Client: What is the target?

Consultant: A YlxR family protein from a Poribacteria bacterium, possibly just one domain of it. The site combines its N-terminal stretch, a neighboring strand and parts of its helices. All structures and outcomes here are a model's predictions, with no assay behind them.

Client: This is the target sequence: MQKTKTPIRTCIGCRSKFPQKTLIRFVCNAGQILEIEGSKKLPGRSAYLCHSKSCIDNAFKTPKRINALLQVQLSKSAISEFQQTLIEKENHR

And this is the starting nanobody: EVQLVESGGGLVQTGDSLRLSCAASGSISSTAQMAWFRQAPGKQRELVARVTSSLSTLYADFAKVRFTISRDTAKQTVYLQMSSLRPEDTAVYYCAVIDENYVGWGQGTQVTVSS

Computed backbone of the complex, before any changes:
């Protein structure tokens, strides 16, 4: 069995550390829109979450924290809409 | 070099229990986490549960009620007690040791839950 060098990232929901490939990565793009990374790597400041409704809900309890982490000024409604997008994606995963 | 040896998988019926074991055969870091992940066909590998070196536990939503992770530090072994198994729990279950910049994966053990 081989150890694999891999980026270890912190889930912003539960604050636990996991291999990046096991986490959701999202960014705020140049148009100030929150975007979930799929197969194509997205540039920009990013945050990471477990594939877990609890972690998503915990992370989004404090919308100001999302803005601070990504160094952006998104509205509460934009952040809440993205939270719902994350939840819906987890429901159909 | 660390080797992870998983055991305890198999074919079971809905409602059954299984206990998975994973032993590390080599020194692991004193700060390493041990974890169980699972991967069903066509899905991404997902966390089931993890336990830190200080024995703090974390569970995925689907596992919180039905599964229990535990760790025997002296044996460098992590366990996953799975109860009330359902067909959607069918997956290959992987043991992992997670360190600062590395993950070590086991080979996986198949769990198949028939209706």
């Amino acid at each position: 069995m081989q150890k694999t060098k891999t980026p270890i990232r912190t889930c912003i929901g539960c604050r636990s550390k996991f291999p990046q490939k096991t986490l959701i990565r999202f960014v705020c793009n140049a148009g100030q829109i929150l975007e979930i990374e799929g197969s194509k790597k997205l540039p920009g400041r990013s945050a990471y979450l477990c594939h877990s409704k609890s972690c998503i809900d915990n992370a989004f309890k404090t919308p100001k924290r999302i803005n601070a982490l990504l160094q952006v000024q998104l509205s509460k409604s934009a952040i809440s809409e993205f939270q719902q997008t994350l939840i819906e994606k987890e429901n159909h995963r | 070099e660390v080797q992870l040896v998983e055991s305890g998988g198999g074919l079971v019926q809905t409602g059954d229990s299984l206990r998975l074991s994973c032993a590390a055969s080599g020194s692991i870091s004193s700060t390493a986490q041990m974890a169980w992940f699972r991967q069903a066909p066509g899905k991404q590998r997902e966390l089931v549960a993890r336990v830190t070196s200080s024995l703090s536990t974390l569970y995925a939503d689907f596992a919180k009620v039905r599964f229990t992770i535990s760790r025997d530090t002296a044996k460098q072994t992590v366990y996953l007690q799975m109860s009330s198994l359902r067909p959607e729990d069918t997956a290959v279950y992987y043991c992992a040791v997670i360190d600062e910049n590395y993950v070590g994966w086991g080979q996986g053990t198949q769990v198949t839950v028939s209706s």

How do they meet?

Consultant: Numbering runs sequentially along each chain, without an antibody scheme. The nanobody's CDR3 loop lies along the target's Lys3 to Thr6 and reaches Pro19. CDR1 touches the target's Lys17, while CDR2 and framework Leu47 gather around its Phe18. Framework Asp61 and Lys64 hydrogen bond to the region around the target's Ser54.

Client: With the starting nanobody as the parent sequence, what about leucine 58 to serine, isoleucine 98 to phenylalanine and asparagine 101 to proline?

Consultant: Predicted affinity falls sharply, and no reliable pose emerges. In the parent, CDR2's Leu58 rests against the target's Cys14 and Phe18. In CDR3, Ile98 meets the target's Pro19, and Asn101 forms a backbone hydrogen bond with its Thr6. Proline restricts the backbone and lacks an amide hydrogen, but any of these changes could be responsible.

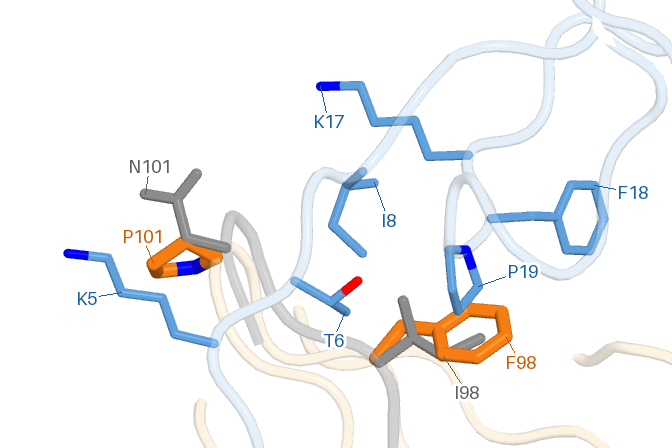
Isoleucine 98 to phenylalanine and asparagine 101 to proline near the target's Thr6 and Pro19, with old side chains gray, new ones orange and target residues blue. Throughout, dashed lines are the polar contacts of just the one model drawn; the text follows the consensus of the predictions, so the two can differ.

Client: Glutamine 33 to leucine, leucine 58 to phenylalanine and valine 103 to leucine?

Consultant: The calculation strongly disfavors this mutant and cannot place it with confidence. CDR1's Gln33 normally hydrogen bonds to the backbone of the target's Lys17, which a leucine side chain cannot do. The other changes add bulk, so the cause remains open.

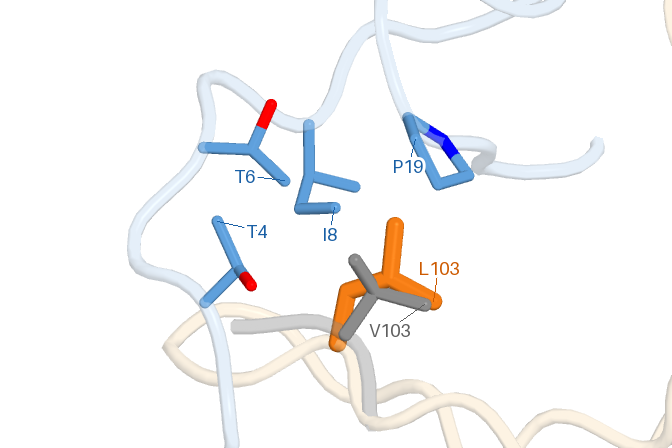
Valine 103 to leucine, overlaid on the parent pose, beside the target's Thr4, Thr6 and Pro19.

Client: And valine 103 to leucine alone?

Consultant: It ranks worse. Val103, in CDR3, pairs its backbone with the target's Thr4 and nestles against Thr6 and Pro19. Leucine touches Thr4, Ile8 and Pro19 but loses that hydrogen bond, and the nanobody's Asp61 loses bonds to the target's Ser52 and Ser54. The longer side chain may shift the whole nanobody, and new contacts with the target's Met1 and Lys17 do not compensate.

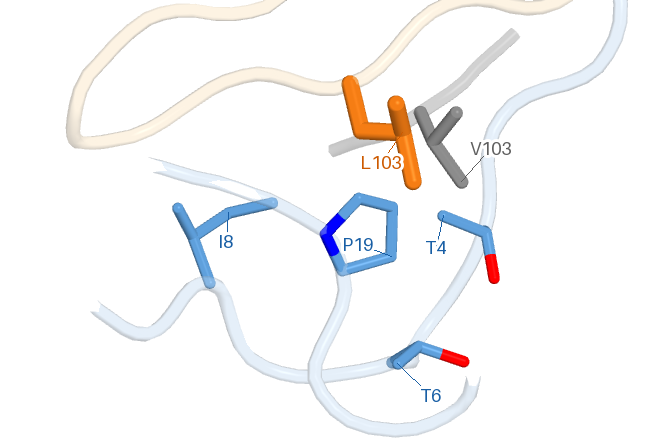
Valine 103 to leucine among the target's Thr4, Thr6, Ile8 and Pro19.

Client: What does tyrosine 102 to glycine do?

Consultant: Binding becomes far less likely, by the model, with no dependable pose. Tyr102 lies against the target's Lys3, Thr4 and Lys5. Glycine removes that side chain and adds flexibility, perhaps loosening CDR3 between the residues that pair with the target's backbone.

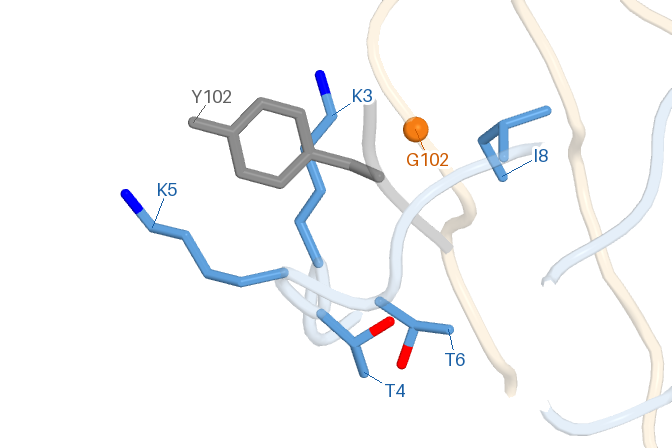
Tyrosine 102 to glycine beside the target's Lys3, Thr4 and Lys5.

Client: Leucine 58 to glycine, tyrosine 102 to valine and glycine 104 to tyrosine?

Consultant: This ranks far worse, and its placement is uncertain. It strips away the side chain facing the target's Phe18, shrinks the one along Lys3, and puts a large ring where CDR3's Gly104 only grazes the target's Met1 to Lys3. Their effects cannot be separated.

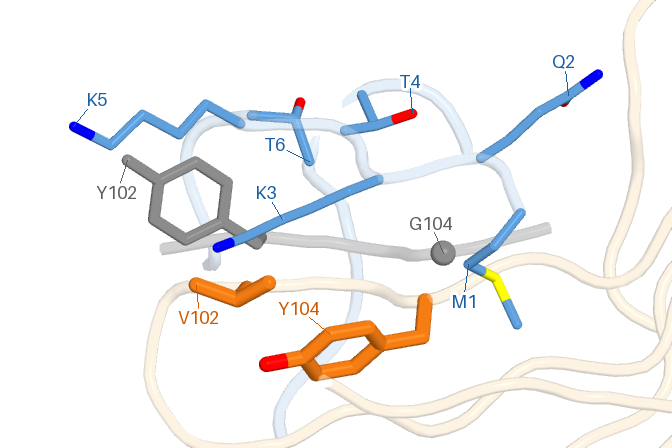
Tyrosine 102 to valine and glycine 104 to tyrosine along the target's Met1 to Thr6.

Client: How about isoleucine 98 to arginine?

Consultant: Predicted affinity drops steeply, leaving no trustworthy pose. Isoleucine offers a compact hydrocarbon surface to the target's Pro19. A long, positive side chain probably suits that spot poorly, especially with the target's Arg9 and Lys17 nearby.

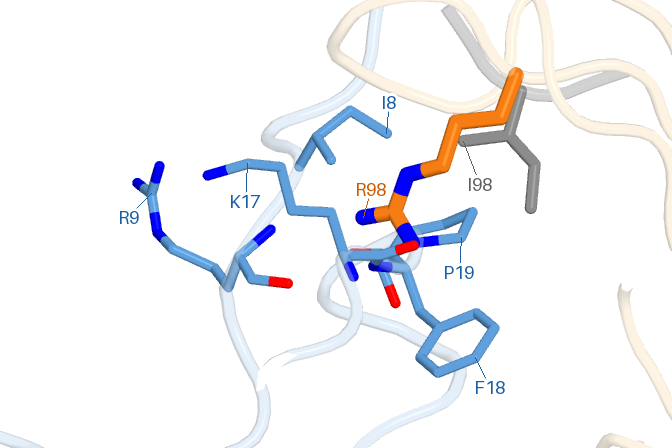
Isoleucine 98 to arginine, overlaid on the parent pose, near the target's Arg9, Lys17 and Pro19.

Client: Leucine 58 to aspartate, valine 103 to glutamate and glycine 104 to aspartate?

Consultant: The combination is heavily disfavored by the calculation, which finds no convincing complex. Acids might seem to suit a lysine-rich target, but the nanobody's Leu58 and Val103 face the nonpolar rings of its Phe18 and Pro19. Burying charge there could be costly, though no change is isolated.

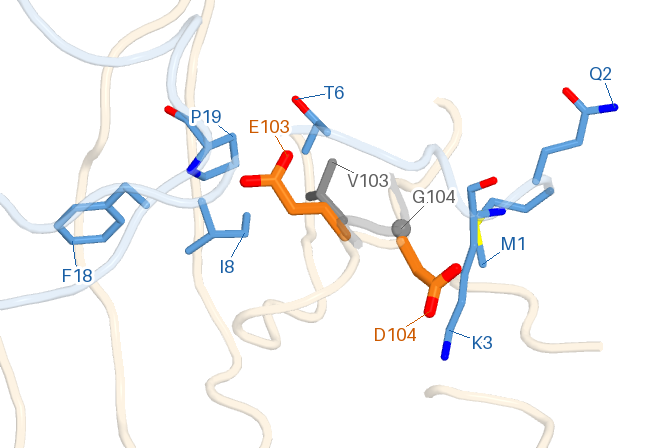
Valine 103 to glutamate and glycine 104 to aspartate, overlaid on the parent pose, near the target's Lys3, Thr6 and Pro19.

Client: Arginine 50 to glutamine, leucine 58 to phenylalanine and aspartate 99 to threonine?

Consultant: By the model, this mutant is much less likely to bind, and its pose is unresolved. CDR2's Arg50 hydrogen bonds to the target's Ser16 and leans on Phe18, while CDR3's Asp99 hardly reaches the target. Reshaping both CDR2 contacts with Phe18 may be disruptive, but that is conjecture.

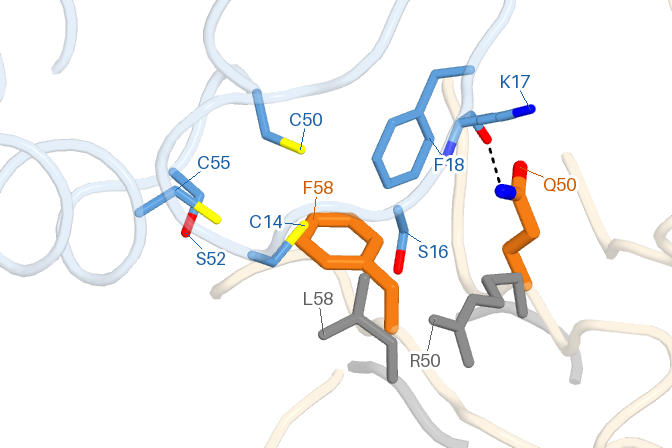
Leucine 58 to phenylalanine and arginine 50 to glutamine around the target's Cys14, Ser16 and Phe18.

Client: What happens with leucine 58 to lysine?

Consultant: Predicted affinity rises, and this mutant becomes the parent sequence. Lysine keeps leucine's contacts with the target's Cys14 and Phe18, presumably through its hydrocarbon stem, while its charged tip could stay in water. The nanobody's Asp61 loses its bond to the backbone of the target's Ser54, so the contacts do not explain the gain.

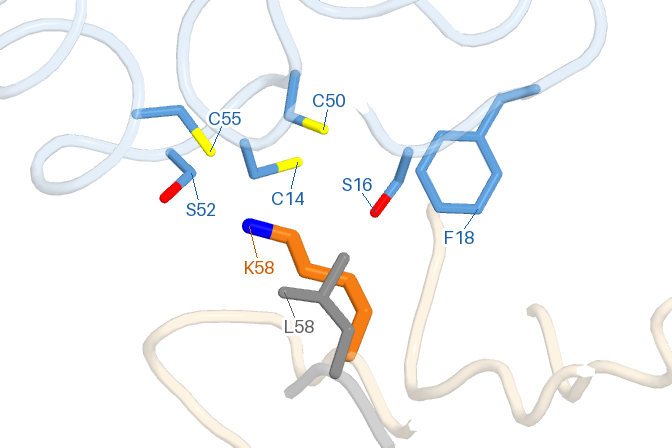
Leucine 58 to lysine beside the target's Cys14 and Phe18.

Client: Isoleucine 98 to threonine?

Consultant: It ranks far below the new parent, without a credible pose. Threonine branches like isoleucine but is smaller and polar. Taken with arginine's result, this suggests that the target's Pro19 needs a nonpolar partner.

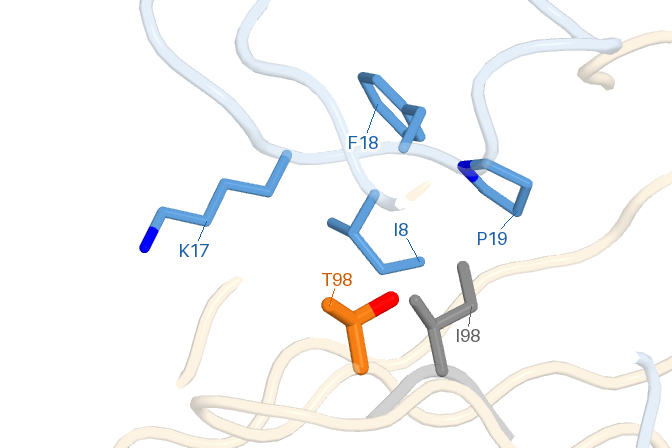
Isoleucine 98 to threonine near the target's Ile8 and Pro19.

Client: Arginine 50 to phenylalanine, tyrosine 102 to phenylalanine and valine 103 to arginine?

Consultant: The calculation disfavors these strongly and settles on no pose. Phenylalanine cannot reproduce Arg50's hydrogen bond to the target's Ser16, and arginine may crowd valine's place by the target's Thr6 and Pro19. The nanobody's Tyr102 loses only a hydroxyl, but none can be blamed or cleared individually.

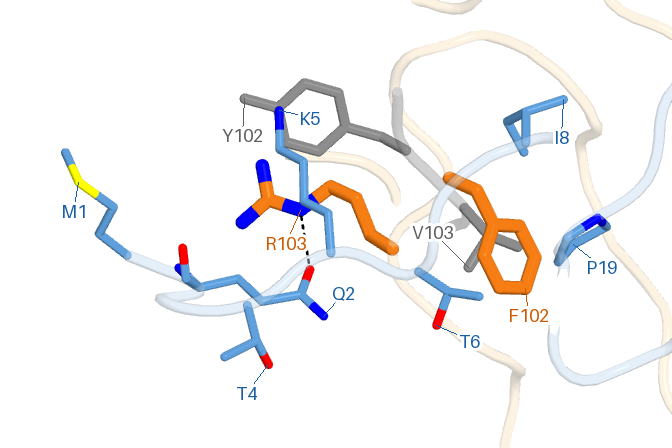
Tyrosine 102 to phenylalanine and valine 103 to arginine near the target's Lys5, Thr6 and Pro19.

Client: And glutamine 33 to tryptophan?

Consultant: There is a large fall in predicted affinity. Tryptophan rests on the target's Ser16 and Lys17, and the nanobody's Phe37 and Ile98 newly touch the target's Phe18, but glutamine's hydrogen bond to the Lys17 backbone disappears. Extra packing apparently cannot replace a well-placed polar contact.

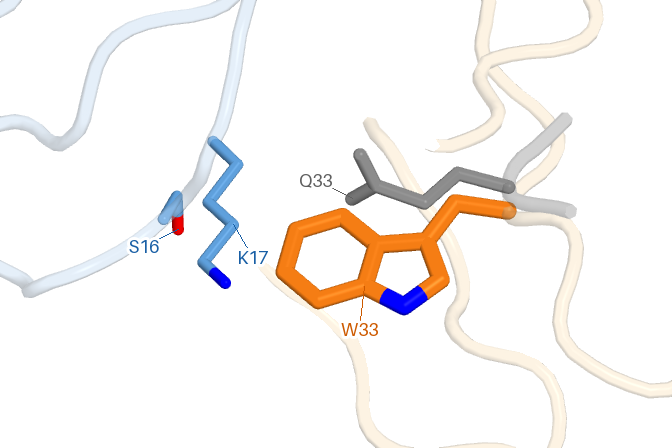
Glutamine 33 to tryptophan against the target's Ser16 and Lys17.

Client: What about tyrosine 102 to aspartate?

Consultant: It ranks about level, and the parent sequence stays. Tyrosine's packing against the target's Lys3 and Lys5 gives way to glancing contact. The nanobody also loses its Asn101 and Val103 contacts with the target's Thr6 and its Lys64 bond to Ser54, while its Lys58 gains the target's Cys50. Attraction to nearby lysines may offset the losses. The ring seems dispensable, so glycine's result on the earlier parent may reflect flexibility.

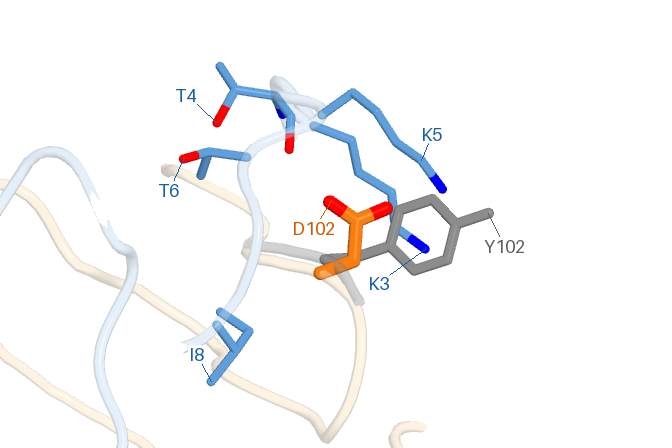
Tyrosine 102 to aspartate near the target's Lys3, Thr4 and Lys5.

Client: Arginine 50 to serine, aspartate 99 to glycine and glycine 104 to threonine?

Consultant: The calculation favors this mutant, and all these changes enter the parent sequence. Serine still touches the target's Phe18 but gives up arginine's bond to Ser16. The nanobody's positions 99 and 104 remain peripheral. Its Ile98 now reaches the target's Ile8, and its Asp61 regains the bond to the target's Ser54 backbone while losing some packing against Ser52. The nanobody may seat better, though no single change can take the credit.

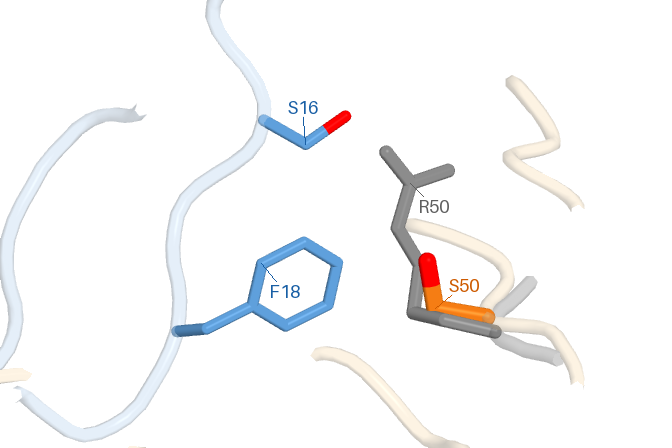
Arginine 50 to serine beside the target's Ser16 and Phe18.

Client: Isoleucine 98 to lysine, tyrosine 102 to aspartate and threonine 104 to arginine?

Consultant: The model makes binding much less likely and offers no firm pose. Aspartate was tolerated on the previous parent, so suspicion leans toward the added positive charges. Lysine displaces the nonpolar partner of the target's Ile8 and Pro19, echoing arginine there, but this remains an inference.

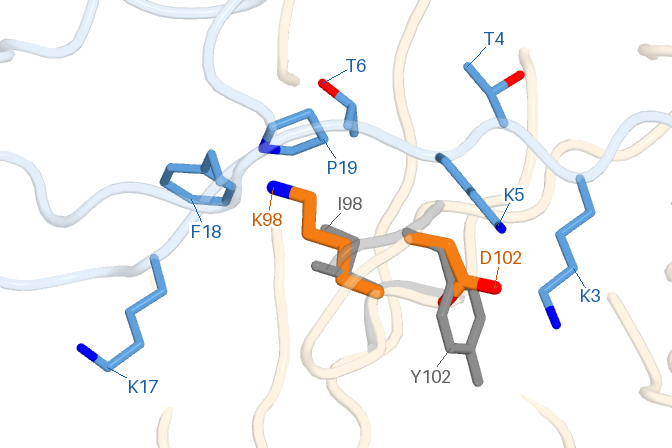
Tyrosine 102 to aspartate and isoleucine 98 to lysine, overlaid on the parent pose, near the target's Lys3 and Pro19.

Client: Asparagine 101 to leucine?

Consultant: That ranks much worse. The backbone hydrogen bond to the target's Thr6 goes, and leucine merely brushes Lys5 and Thr6. The nanobody's Asp61 also loses its bonds to the target's Ser54, despite added packing on the target's Cys50 and Lys5. Asparagine may support a loop shape that permits backbone pairing.

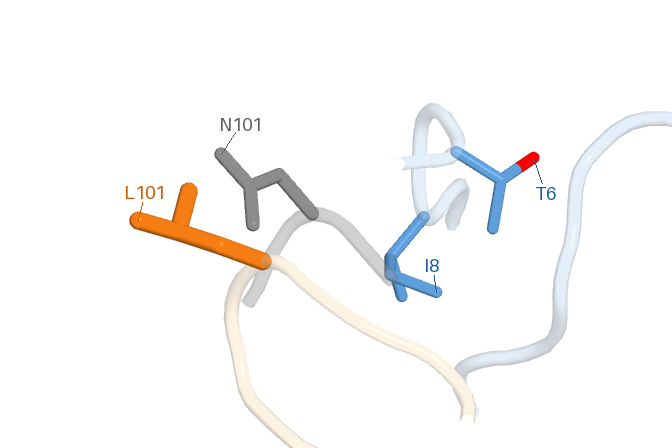
Asparagine 101 to leucine near the target's Thr6 and Ile8.

Client: Serine 50 to isoleucine, lysine 58 to tyrosine and asparagine 101 to glycine?

Consultant: Predicted affinity falls a long way, with no assured pose. Bulkier CDR2 side chains could crowd the target's Phe18, and glycine could loosen the backbone facing its Thr6. Either or both may contribute.

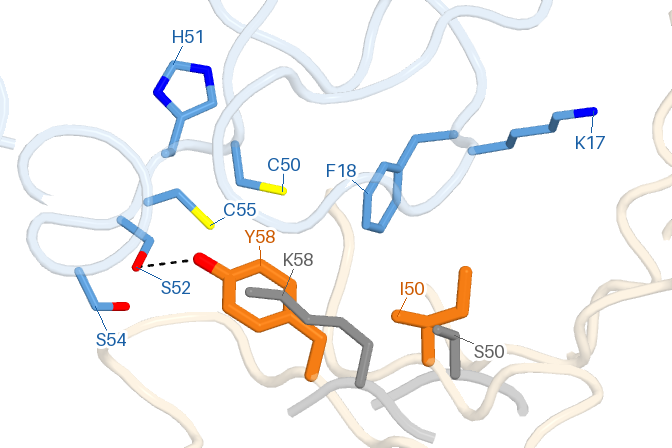
Lysine 58 to tyrosine and serine 50 to isoleucine near the target's Phe18 and Cys50.

Client: Which design comes out best overall?

Consultant: The one carrying leucine 58 to lysine, arginine 50 to serine, aspartate 99 to glycine and glycine 104 to threonine. It ranks far better than the start and has a confidently predicted interface.

Its sequence is: EVQLVESGGGLVQTGDSLRLSCAASGSISSTAQMAWFRQAPGKQRELVASVTSSLSTKYADFAKVRFTISRDTAKQTVYLQMSSLRPEDTAVYYCAVIGENYVTWGQGTQVTVSS

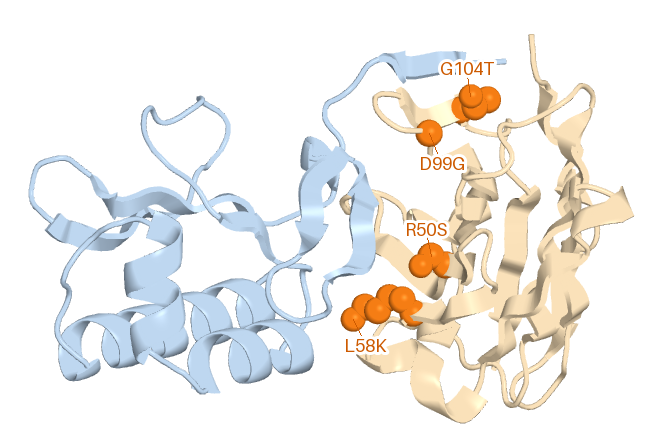
The final complex, with the target pale blue, the nanobody pale orange and side chains that differ from the start as orange spheres.

Client: So what does this target want from a binder?

Consultant: The predictions favor a CDR3 that pairs its backbone with the target's Thr4 and Thr6, using Val103 and Asn101, and sets compact nonpolar side chains, Ile98 and Val103, against the target's Pro19. Position 102 accepts tyrosine or aspartate.

Around the target's Phe18, they favor the nanobody's Lys58, with Ser50 accepted alongside Gly99 and Thr104. Polar Gln33 anchors the target's Lys17 backbone. The best design also keeps framework Leu47 on the target's Phe18, Phe37 on its Thr22, and Asp61 and Lys64 around its Ser54, though none of these is varied.

The predictions argue against arginine or threonine at nanobody position 98, tryptophan at 33, leucine at 101 or 103, and glycine at 102. Above all, they discourage trading hydrogen bonds to the target's backbone for extra bulk.